Mutating a nanobody against an ACB domain-containing protein

The target is an acyl-CoA-binding (ACB) domain-containing protein from the red algal class Bangiophyceae, and the sequence used may be just one domain of it. The binding site is mostly helical, with a few loop residues, and mixes lysines with aliphatic and aromatic side chains. The binder is a nanobody (VHH) of 116 residues.

Target sequence: MSLEQTFNKAAEEVKKLSSASNEDKLELYGYFKQAKEGDCSTQKPGGLFNQKEKAKWNAWNSKKGTSKEDAQRKYIEKVDQLCGTQFLQNVS

Starting nanobody: QVQLQESGGGLVQPGGSLRLSCAASGDVRSIDSVGWYRQSPGKQRELVATISDMFGAEHVYSVKGRFTISRENAKNAWYLQMNSLKPEDTGVYYCHAEVFLYRESWGQGTQVTVSS

Co-folded model of the target and the binder:
């Protein structure tokens, strides 16, 4: 399977997890956004309220400089760790 | 896929109360965050409150103390209790769900009108 096909399969598989830590959810989100959109292009959310959105922004922004392809590999690797799968081995 | 249905909007006098409901169907077990947004005429849609596994309930300053977001224990419904309503609360209220923190679904919106 192509890298992109594998990435999409991993993204569907991770939704089957019954639970994941907050840190793991944020790491997955950060690599997912980096893979889909590249470097963070938005400003950090302001205000006293937005803790979730600030955390999401930080997770994405912290991946700046990672290519979309490398972000896909990192995402797949993380899904394999969490789900006990071997998707990364299927990339040709 | 997640589908969302809002209800509970309507016309209410200043100082009154409404309870908005958001019912989810489809792959609801994956939802880890729900938010309520509102859009007044001529303005951008704005966040009002969220409830998430990660941070619990969060409310914007302008509604804190008056609005309360809550979750049904069965995990298929969320509510926005709106008390002490003001004319500036008028708008279309939308429910929004996230799965693994990524935007999944919007409801169709429910109109809230606060007027004498």
């Amino acid at each position: 399977m192509s890298l992109e096909q594998t990435f999409n399969k991993a993204a569907e598989e991770v939704k089957k997890l019954s639970s994941a830590s907050n840190e793991d959810k944020l790491e997955l989100y950060g690599y997912f956004k980096q893979a889909k959109e590249g470097d963070c292009s938005t400003q950090k959310p302001g205000g006293l309220f937005n803790q979730k959105e600030k955390a999401k922004w930080n997770a994405w922004n912290s991946k700046k400089g990672t290519s979309k392809e490398d972000a896909q590999r990192k995402y797949i690797e993380k899904v394999d760790q969490l789900c006990g799968t071997q998707f990364l081995q299927n990339v040709s | 896929q997640v589908q969302l249905q809002e209800s509970g909007g309507g016309l209410v006098q200043p100082g009154g109360s409404l309870r908005l409901s958001c019912a989810a169907s489809g792959d609801v077990r994956s939802i880890d965050s729900v938010g309520w947004y509102r859009q007044s005429p001529g303005k951008q849609r704005e966040l009002v409150a969220t409830i998430s596994d990660m941070f619990g309930a969060e409310h914007v300053y302008s509604v804190k103390g008056r609005f309360t977001i809550s979750r049904e224990n069965a995990k298929n419904a969320w509510y926005l209790q709106m008390n002490s309503l003001k004319p500036e609360d008028t708008g279309v209220y939308y429910c929004h769900a996230e799965v693994f923190l990524y935007r999944e679904s919007w409801g169709q919106g429910t109109q809230v009108t606060v007027s004498s």

Residues are numbered sequentially along each chain, not by an antibody scheme. All structures and binding changes here come from computation, not laboratory measurement. Each trial mutates the baseline, meaning the best design so far, and is compared with it.

Trial 1 is D32W/M54S/E58L. In CDR1, Asp32 forms a salt bridge with target Lys25. In CDR2, Met54 lies against target Asn22 and Leu26, while Glu58 rests on target Phe49 and Gln51 and hydrogen bonds to the backbone of Gln51 and Lys52. The variant is predicted to bind far more weakly than the baseline. No reliable pose emerges. Losing two carboxylates and a nonpolar contact could explain this, but no single mutation can be blamed.

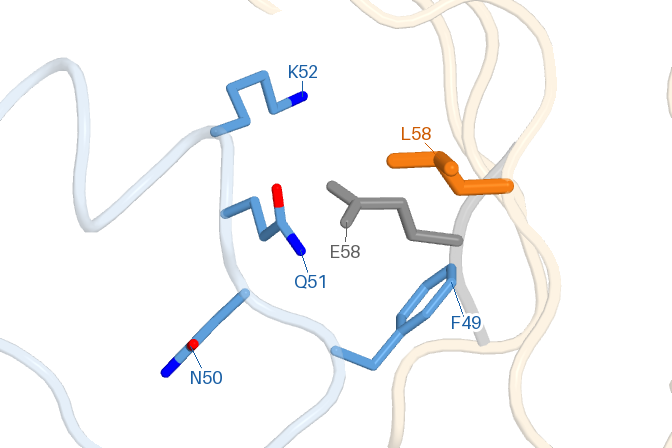
E58L beside target Phe49, Asn50, Gln51 and Lys52, with the old side chain gray, the new one orange and target residues blue. Here and below, any dashes link polar atoms that lie close in one sampled model; only those that persist from model to model count as bonds in the text.

Trial 2, E98D, shortens a CDR3 residue that forms salt bridges with target Lys52 and Lys56, close to the like charge of Glu53. The predicted strength of binding shrinks. Asp98 keeps the same partners, so the contacts do not explain the loss, though a shorter side chain may reach the lysines less comfortably.

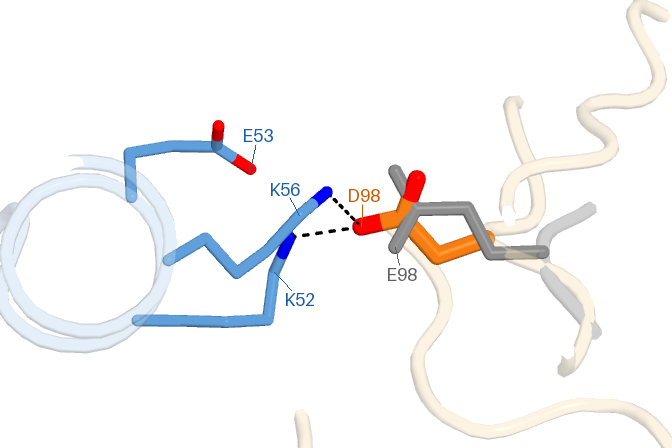
E98D with target Lys52, Glu53 and Lys56.

Trial 3, F55D, replaces a CDR2 ring that lies across target Gln51, Lys52 and Ala55. Predicted binding is sharply down, and the complex cannot be modelled with confidence. A lysine offers a hydrocarbon stem as well as a charge, and this spot probably needs nonpolar cover more than another acid.

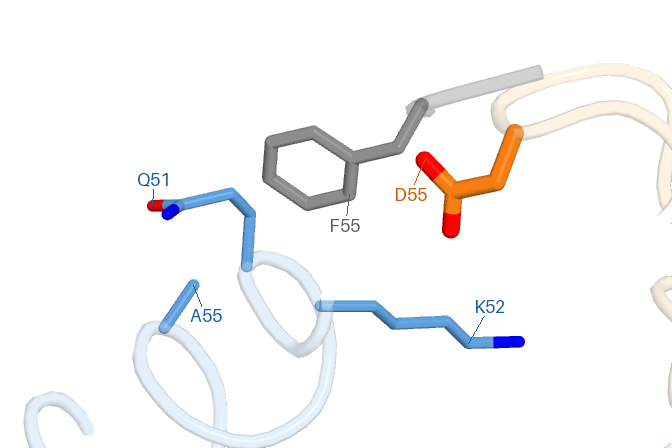
F55D with target Gln51, Lys52 and Ala55.

Trial 4, D32L/E58D/Y102N, changes the partner of target Lys25, the glutamate that bonds to the target backbone, and a CDR3 tyrosine resting on target Tyr29, Phe32 and Lys33. With these in place, the binder is expected to underperform the baseline by a wide margin. Its placement is uncertain. Lost charge, shorter reach and reduced nonpolar surface could each contribute.

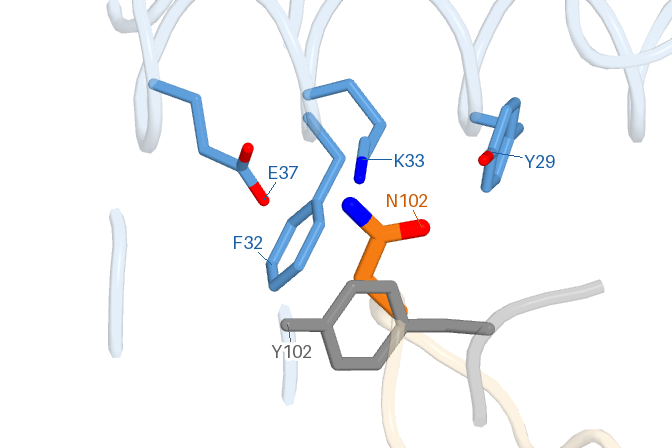
Y102N with target Tyr29, Phe32, Lys33 and Glu37, the variant laid onto the earlier design's pose.

Trial 5 is L101R. Leu101 in CDR3 sits among target Lys25, Leu26, Tyr29 and Lys56, and its backbone hydrogen bonds to Lys56. The mutation seems to diminish predicted affinity greatly, leaving no dependable pose. Arginine would bring a long, positive side chain between two lysines, where a compact nonpolar one presumably fits better.

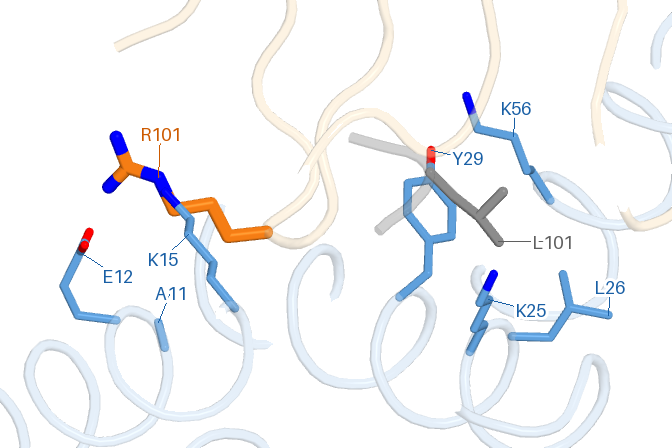
L101R with target Ala11, Glu12, Lys15, Lys25, Leu26, Tyr29 and Lys56, the variant laid onto the earlier design's pose.

Trial 6, E104R, reverses the charge of a CDR3 residue with no consistent target contact. The variant is predicted to show weaker binding than the baseline. Arg104 lies near target Lys15, and the binder's Phe100 loses touch with target Ala20. Repulsion from the lysine is the likely cost.

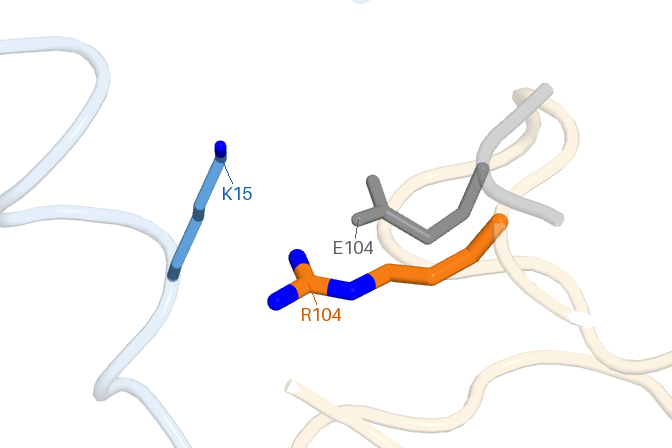
E104R with target Lys15.

Trial 7, S30G, removes a CDR1 side chain at a position that hydrogen bonds to the backbone of target Lys15. The computed strength of binding stays about the same. Gly30 has no lasting contact, and the binder's Thr50 no longer meets target Lys52, so the hydrogen bond appears to be worth little. With no gain, the baseline keeps Ser30.

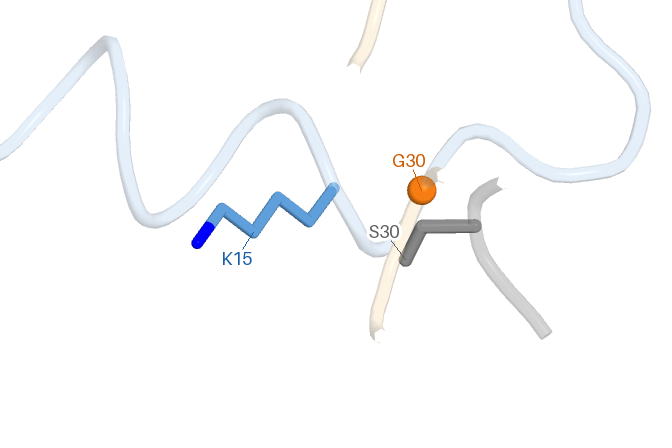
S30G with target Lys15.

Trial 8, S33K, lengthens a small CDR1 residue that touches target Lys52. Here the prediction is that binding is far down. No trustworthy pose is found, but crowding and charge repulsion beside the target lysine are both plausible causes.

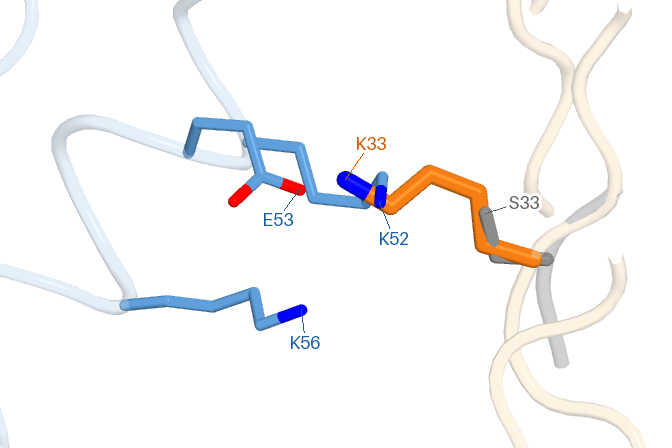
S33K with target Lys52, Glu53 and Lys56, the variant laid onto the earlier design's pose.

Trial 9, D53Q/F55P/E58V, alters CDR2. Asp53 forms a salt bridge with target Lys25, while Phe55 and Glu58 lie along the target stretch from Phe49 to Ala55. With these mutations, the binder falls far below the baseline in predicted binding and has no well-defined placement. Two acids and a ring are gone, and proline may distort the loop, but the effects cannot be separated.

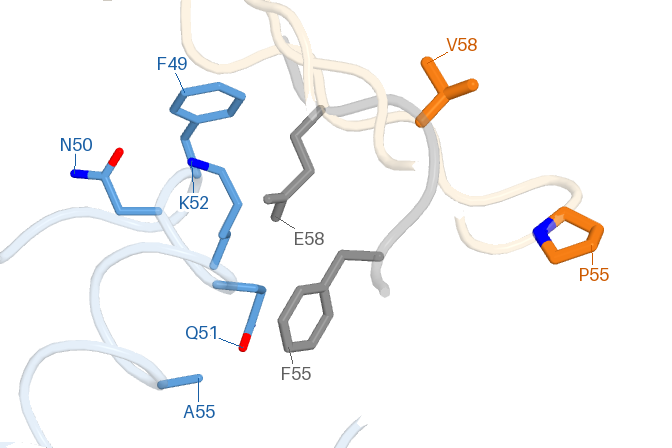
E58V and F55P with target Phe49, Asn50, Gln51, Lys52 and Ala55, the variant laid onto the earlier design's pose.

Trial 10, E98D/V99E/Y102L, alters CDR3. Glu98 pairs with target Lys52 and Lys56, Val99 has no regular contact, and Tyr102 rests on target Tyr29, Phe32 and Lys33. The combination seems to reduce computed affinity severely, and no pose is convincing. E98D is unfavorable alone and may account for part of this, but the shares of the other two are unknown.

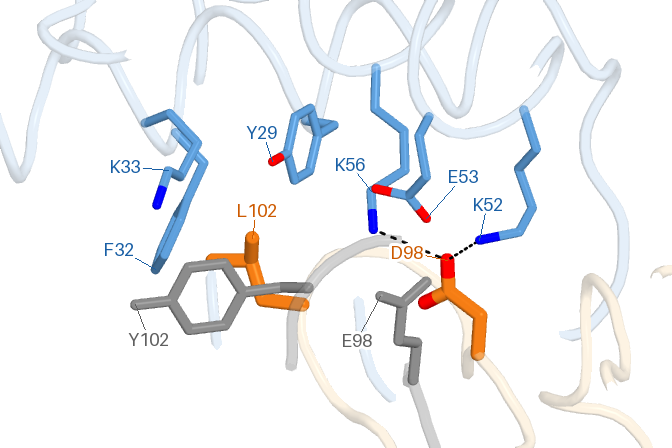
Y102L and E98D with target Tyr29, Phe32, Lys33, Lys52, Glu53 and Lys56.

Trial 11, E58Q, swaps an amide for the carboxylate that bonds to the backbone of target Gln51 and Lys52. Weaker binding than the baseline is predicted. Gln58 only grazes target Phe49, Asn50 and Gln51, and the binder's Phe100 slips off target Ala20. In this baseline, the charged group is probably the better acceptor for backbone NH groups.

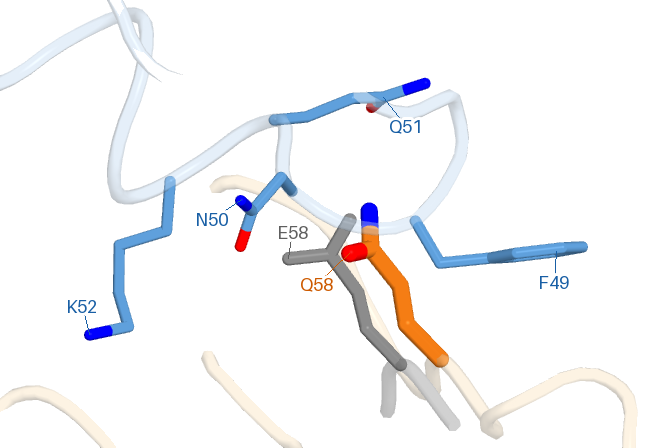
E58Q with target Phe49, Asn50, Gln51 and Lys52.

Trial 12, M54F, puts a ring in place of the methionine lying against target Asn22 and Leu26. For this variant, modelled binding weakens. Phe54 keeps Asn22 but misses Leu26, and the binder's Thr50 and Phe100 lose target Lys52 and Ala20, respectively. A flexible chain may follow this surface better than a rigid ring.

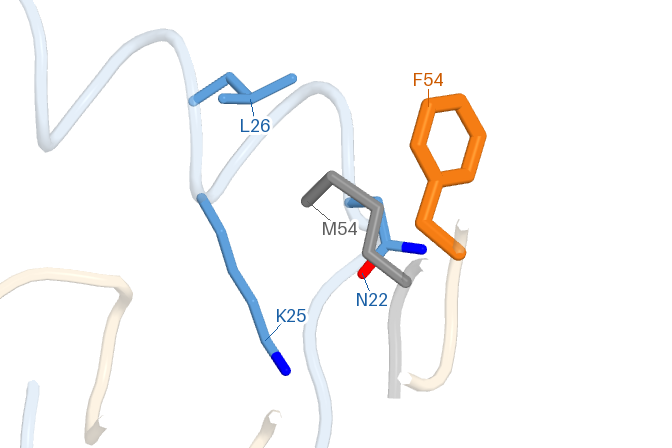
M54F with target Asn22, Lys25 and Leu26.

Trial 13 is F100N. Phe100 in CDR3 nestles among target Val14, Leu17, Ala20, Lys25 and Leu28. Predicted binding is down. Asn100 merely brushes target Lys15, and the binder's Thr50 parts from target Lys52. A short polar side chain is probably a poor cover for this largely hydrophobic patch.

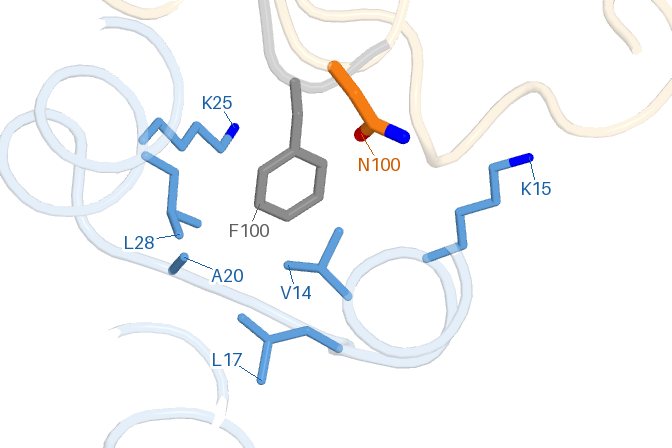
F100N with target Val14, Lys15, Leu17, Ala20, Lys25 and Leu28.

Trial 14, S33T, adds a methyl group to the serine beside target Lys52. With it in place, the binder is expected to underperform the baseline. Thr33 still touches Lys52, but the neighboring Asp32 loses its salt bridge to target Lys25. Together with S33K, this suggests that the position has little room for anything larger than serine.

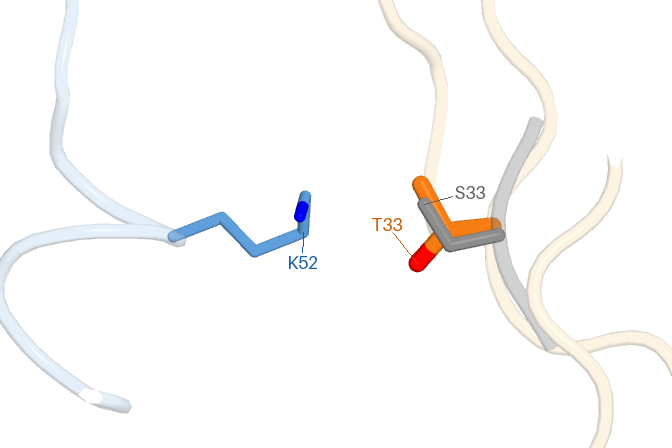
S33T with target Lys52.

Trial 15, E58M, makes a nonpolar residue of the glutamate that meets target Phe49, Gln51 and Lys52. It seems to lower predicted affinity drastically, and no reliable complex forms in the model. Methionine cannot reproduce the carboxylate's hydrogen bonds and apparently offers too little in exchange. The starting design remains the baseline.

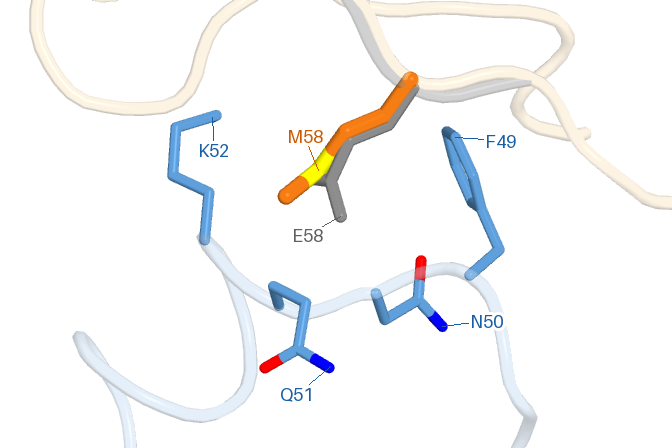
E58M with target Phe49, Asn50, Gln51 and Lys52, the variant laid onto the earlier design's pose.

Trial 16 is T50F/E58F/F100M. Thr50 in CDR2 touches target Lys52, Glu58 bonds to the nearby target backbone, and Phe100 covers the patch around target Val14. The variant is predicted to show stronger binding and becomes the baseline. Phe50 lies against target Asn50 and Lys52, Phe58 against target Phe49, and Met100 against target Val14, while the binder's Met54 gains target Lys25. The two new rings may supply enough packing to replace the hydrogen bonds, as Met58 alone could not, but none of the three mutations is tested separately.

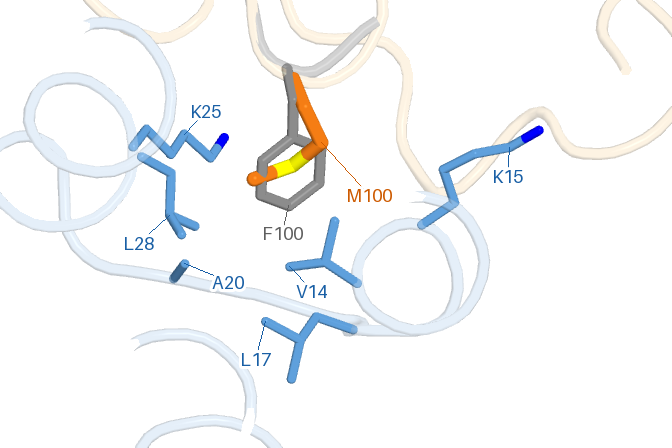
F100M with target Val14, Lys15, Leu17, Ala20, Lys25 and Leu28.

Trial 17 is Y102L. In the new baseline, Tyr102 rests on target Tyr29 and Phe32 and hydrogen bonds to target Tyr75. The predicted strength of binding grows, and the mutation is carried forward. Leu102 keeps Tyr29 and Phe32 without the hydrogen bond. The binder's Arg103 gives up a salt bridge with target Glu12 but also leaves the like-charged Lys15, which now pairs with the binder's Glu104. The gain may come from this rearrangement. Trial 10 contains the same mutation in different company, which shows how little a combined result says about one of its members.

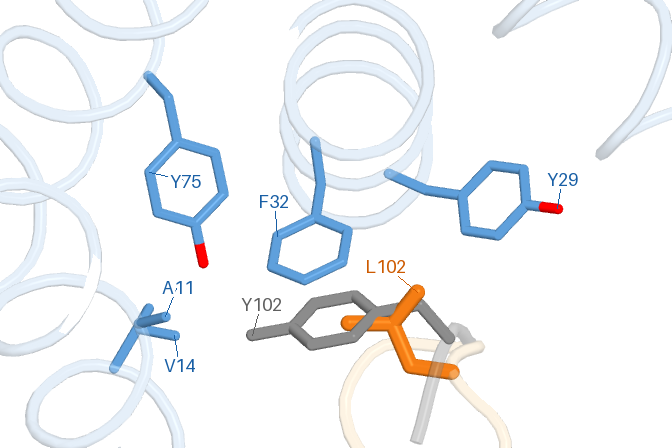
Y102L with target Ala11, Val14, Tyr29, Phe32 and Tyr75.

Trial 18, M100F, restores the original ring where Met100 now touches target Val14 and Lys25. Computed binding is steeply down, and Met100 stays. The pose shifts, placing Phe100 against target Leu26, Lys52 and Ala55, away from its former patch. Since phenylalanine occupies that patch in the starting design, the changes at binder positions 50, 58 and 102 have probably created an arrangement that needs the more pliable methionine.

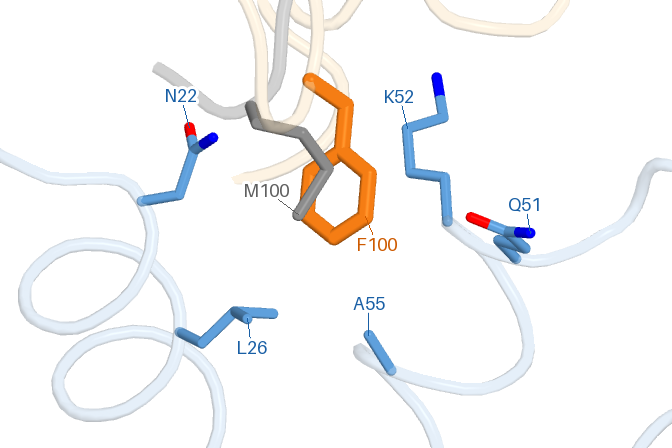
M100F with target Asn22, Leu26, Gln51, Lys52 and Ala55, the old binder laid onto the new pose.

Trial 19, R103D, reverses the charge of a CDR3 residue that no longer has a steady target contact. With it in place, the binder is predicted to outperform the baseline, and the mutation is kept. Asp103 makes no steady contact either, so direct interactions do not explain the gain. A more negative loop may suit the lysine-rich site at longer range.

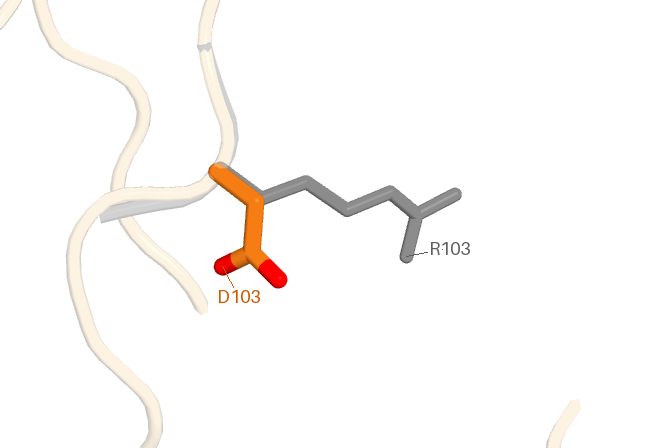
R103D, with no target residue close enough to be drawn.

The best design overall is T50F/E58F/F100M/Y102L/R103D. Its modelled interface is confident, and it is predicted to bind far better than the starting nanobody.

Final nanobody: QVQLQESGGGLVQPGGSLRLSCAASGDVRSIDSVGWYRQSPGKQRELVAFISDMFGAFHVYSVKGRFTISRENAKNAWYLQMNSLKPEDTGVYYCHAEVMLLDESWGQGTQVTVSS

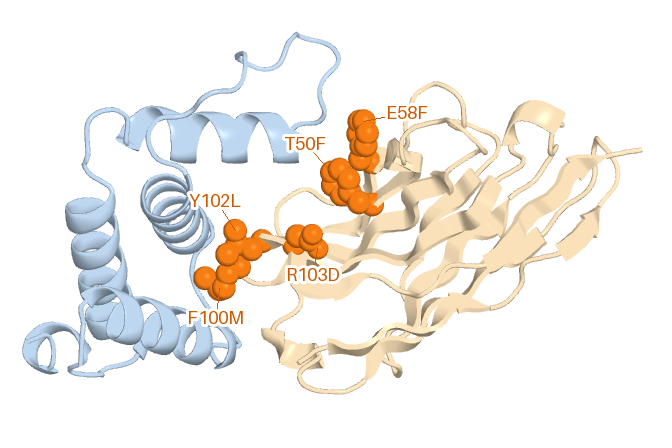
The whole final complex, with the target pale blue, the binder pale orange and the side chains that differ from the start as orange spheres.

For this target, the predictions favor acids facing the lysine charges and nonpolar side chains covering the surface between them. In the final model, the binder's Asp32 pairs with target Lys25, Glu104 with target Lys15, and Glu98 with target Lys52 and Lys56, where glutamate does better than aspartate. The nonpolar core in CDR3 is Met100 on target Val14 and Lys25, Leu101 among target Lys25, Leu26, Tyr29 and Lys56, and Leu102 on target Tyr29 and Phe32. CDR2 adds a flexible Met54 beside target Leu26 and rings at positions 50, 55 and 58 along target residues 50 to 55. The rings at 50 and 58 are supported only as a set with Met100; in the starting design, position 58 prefers glutamate to glutamine or methionine.

The predictions argue against positive charge at binder positions 33, 101, 103 and 104, enlarging Ser33, an acid at 55, a ring at 54 and a short polar residue at 100. They also disfavor a return to Phe100 once the other packing changes are in place.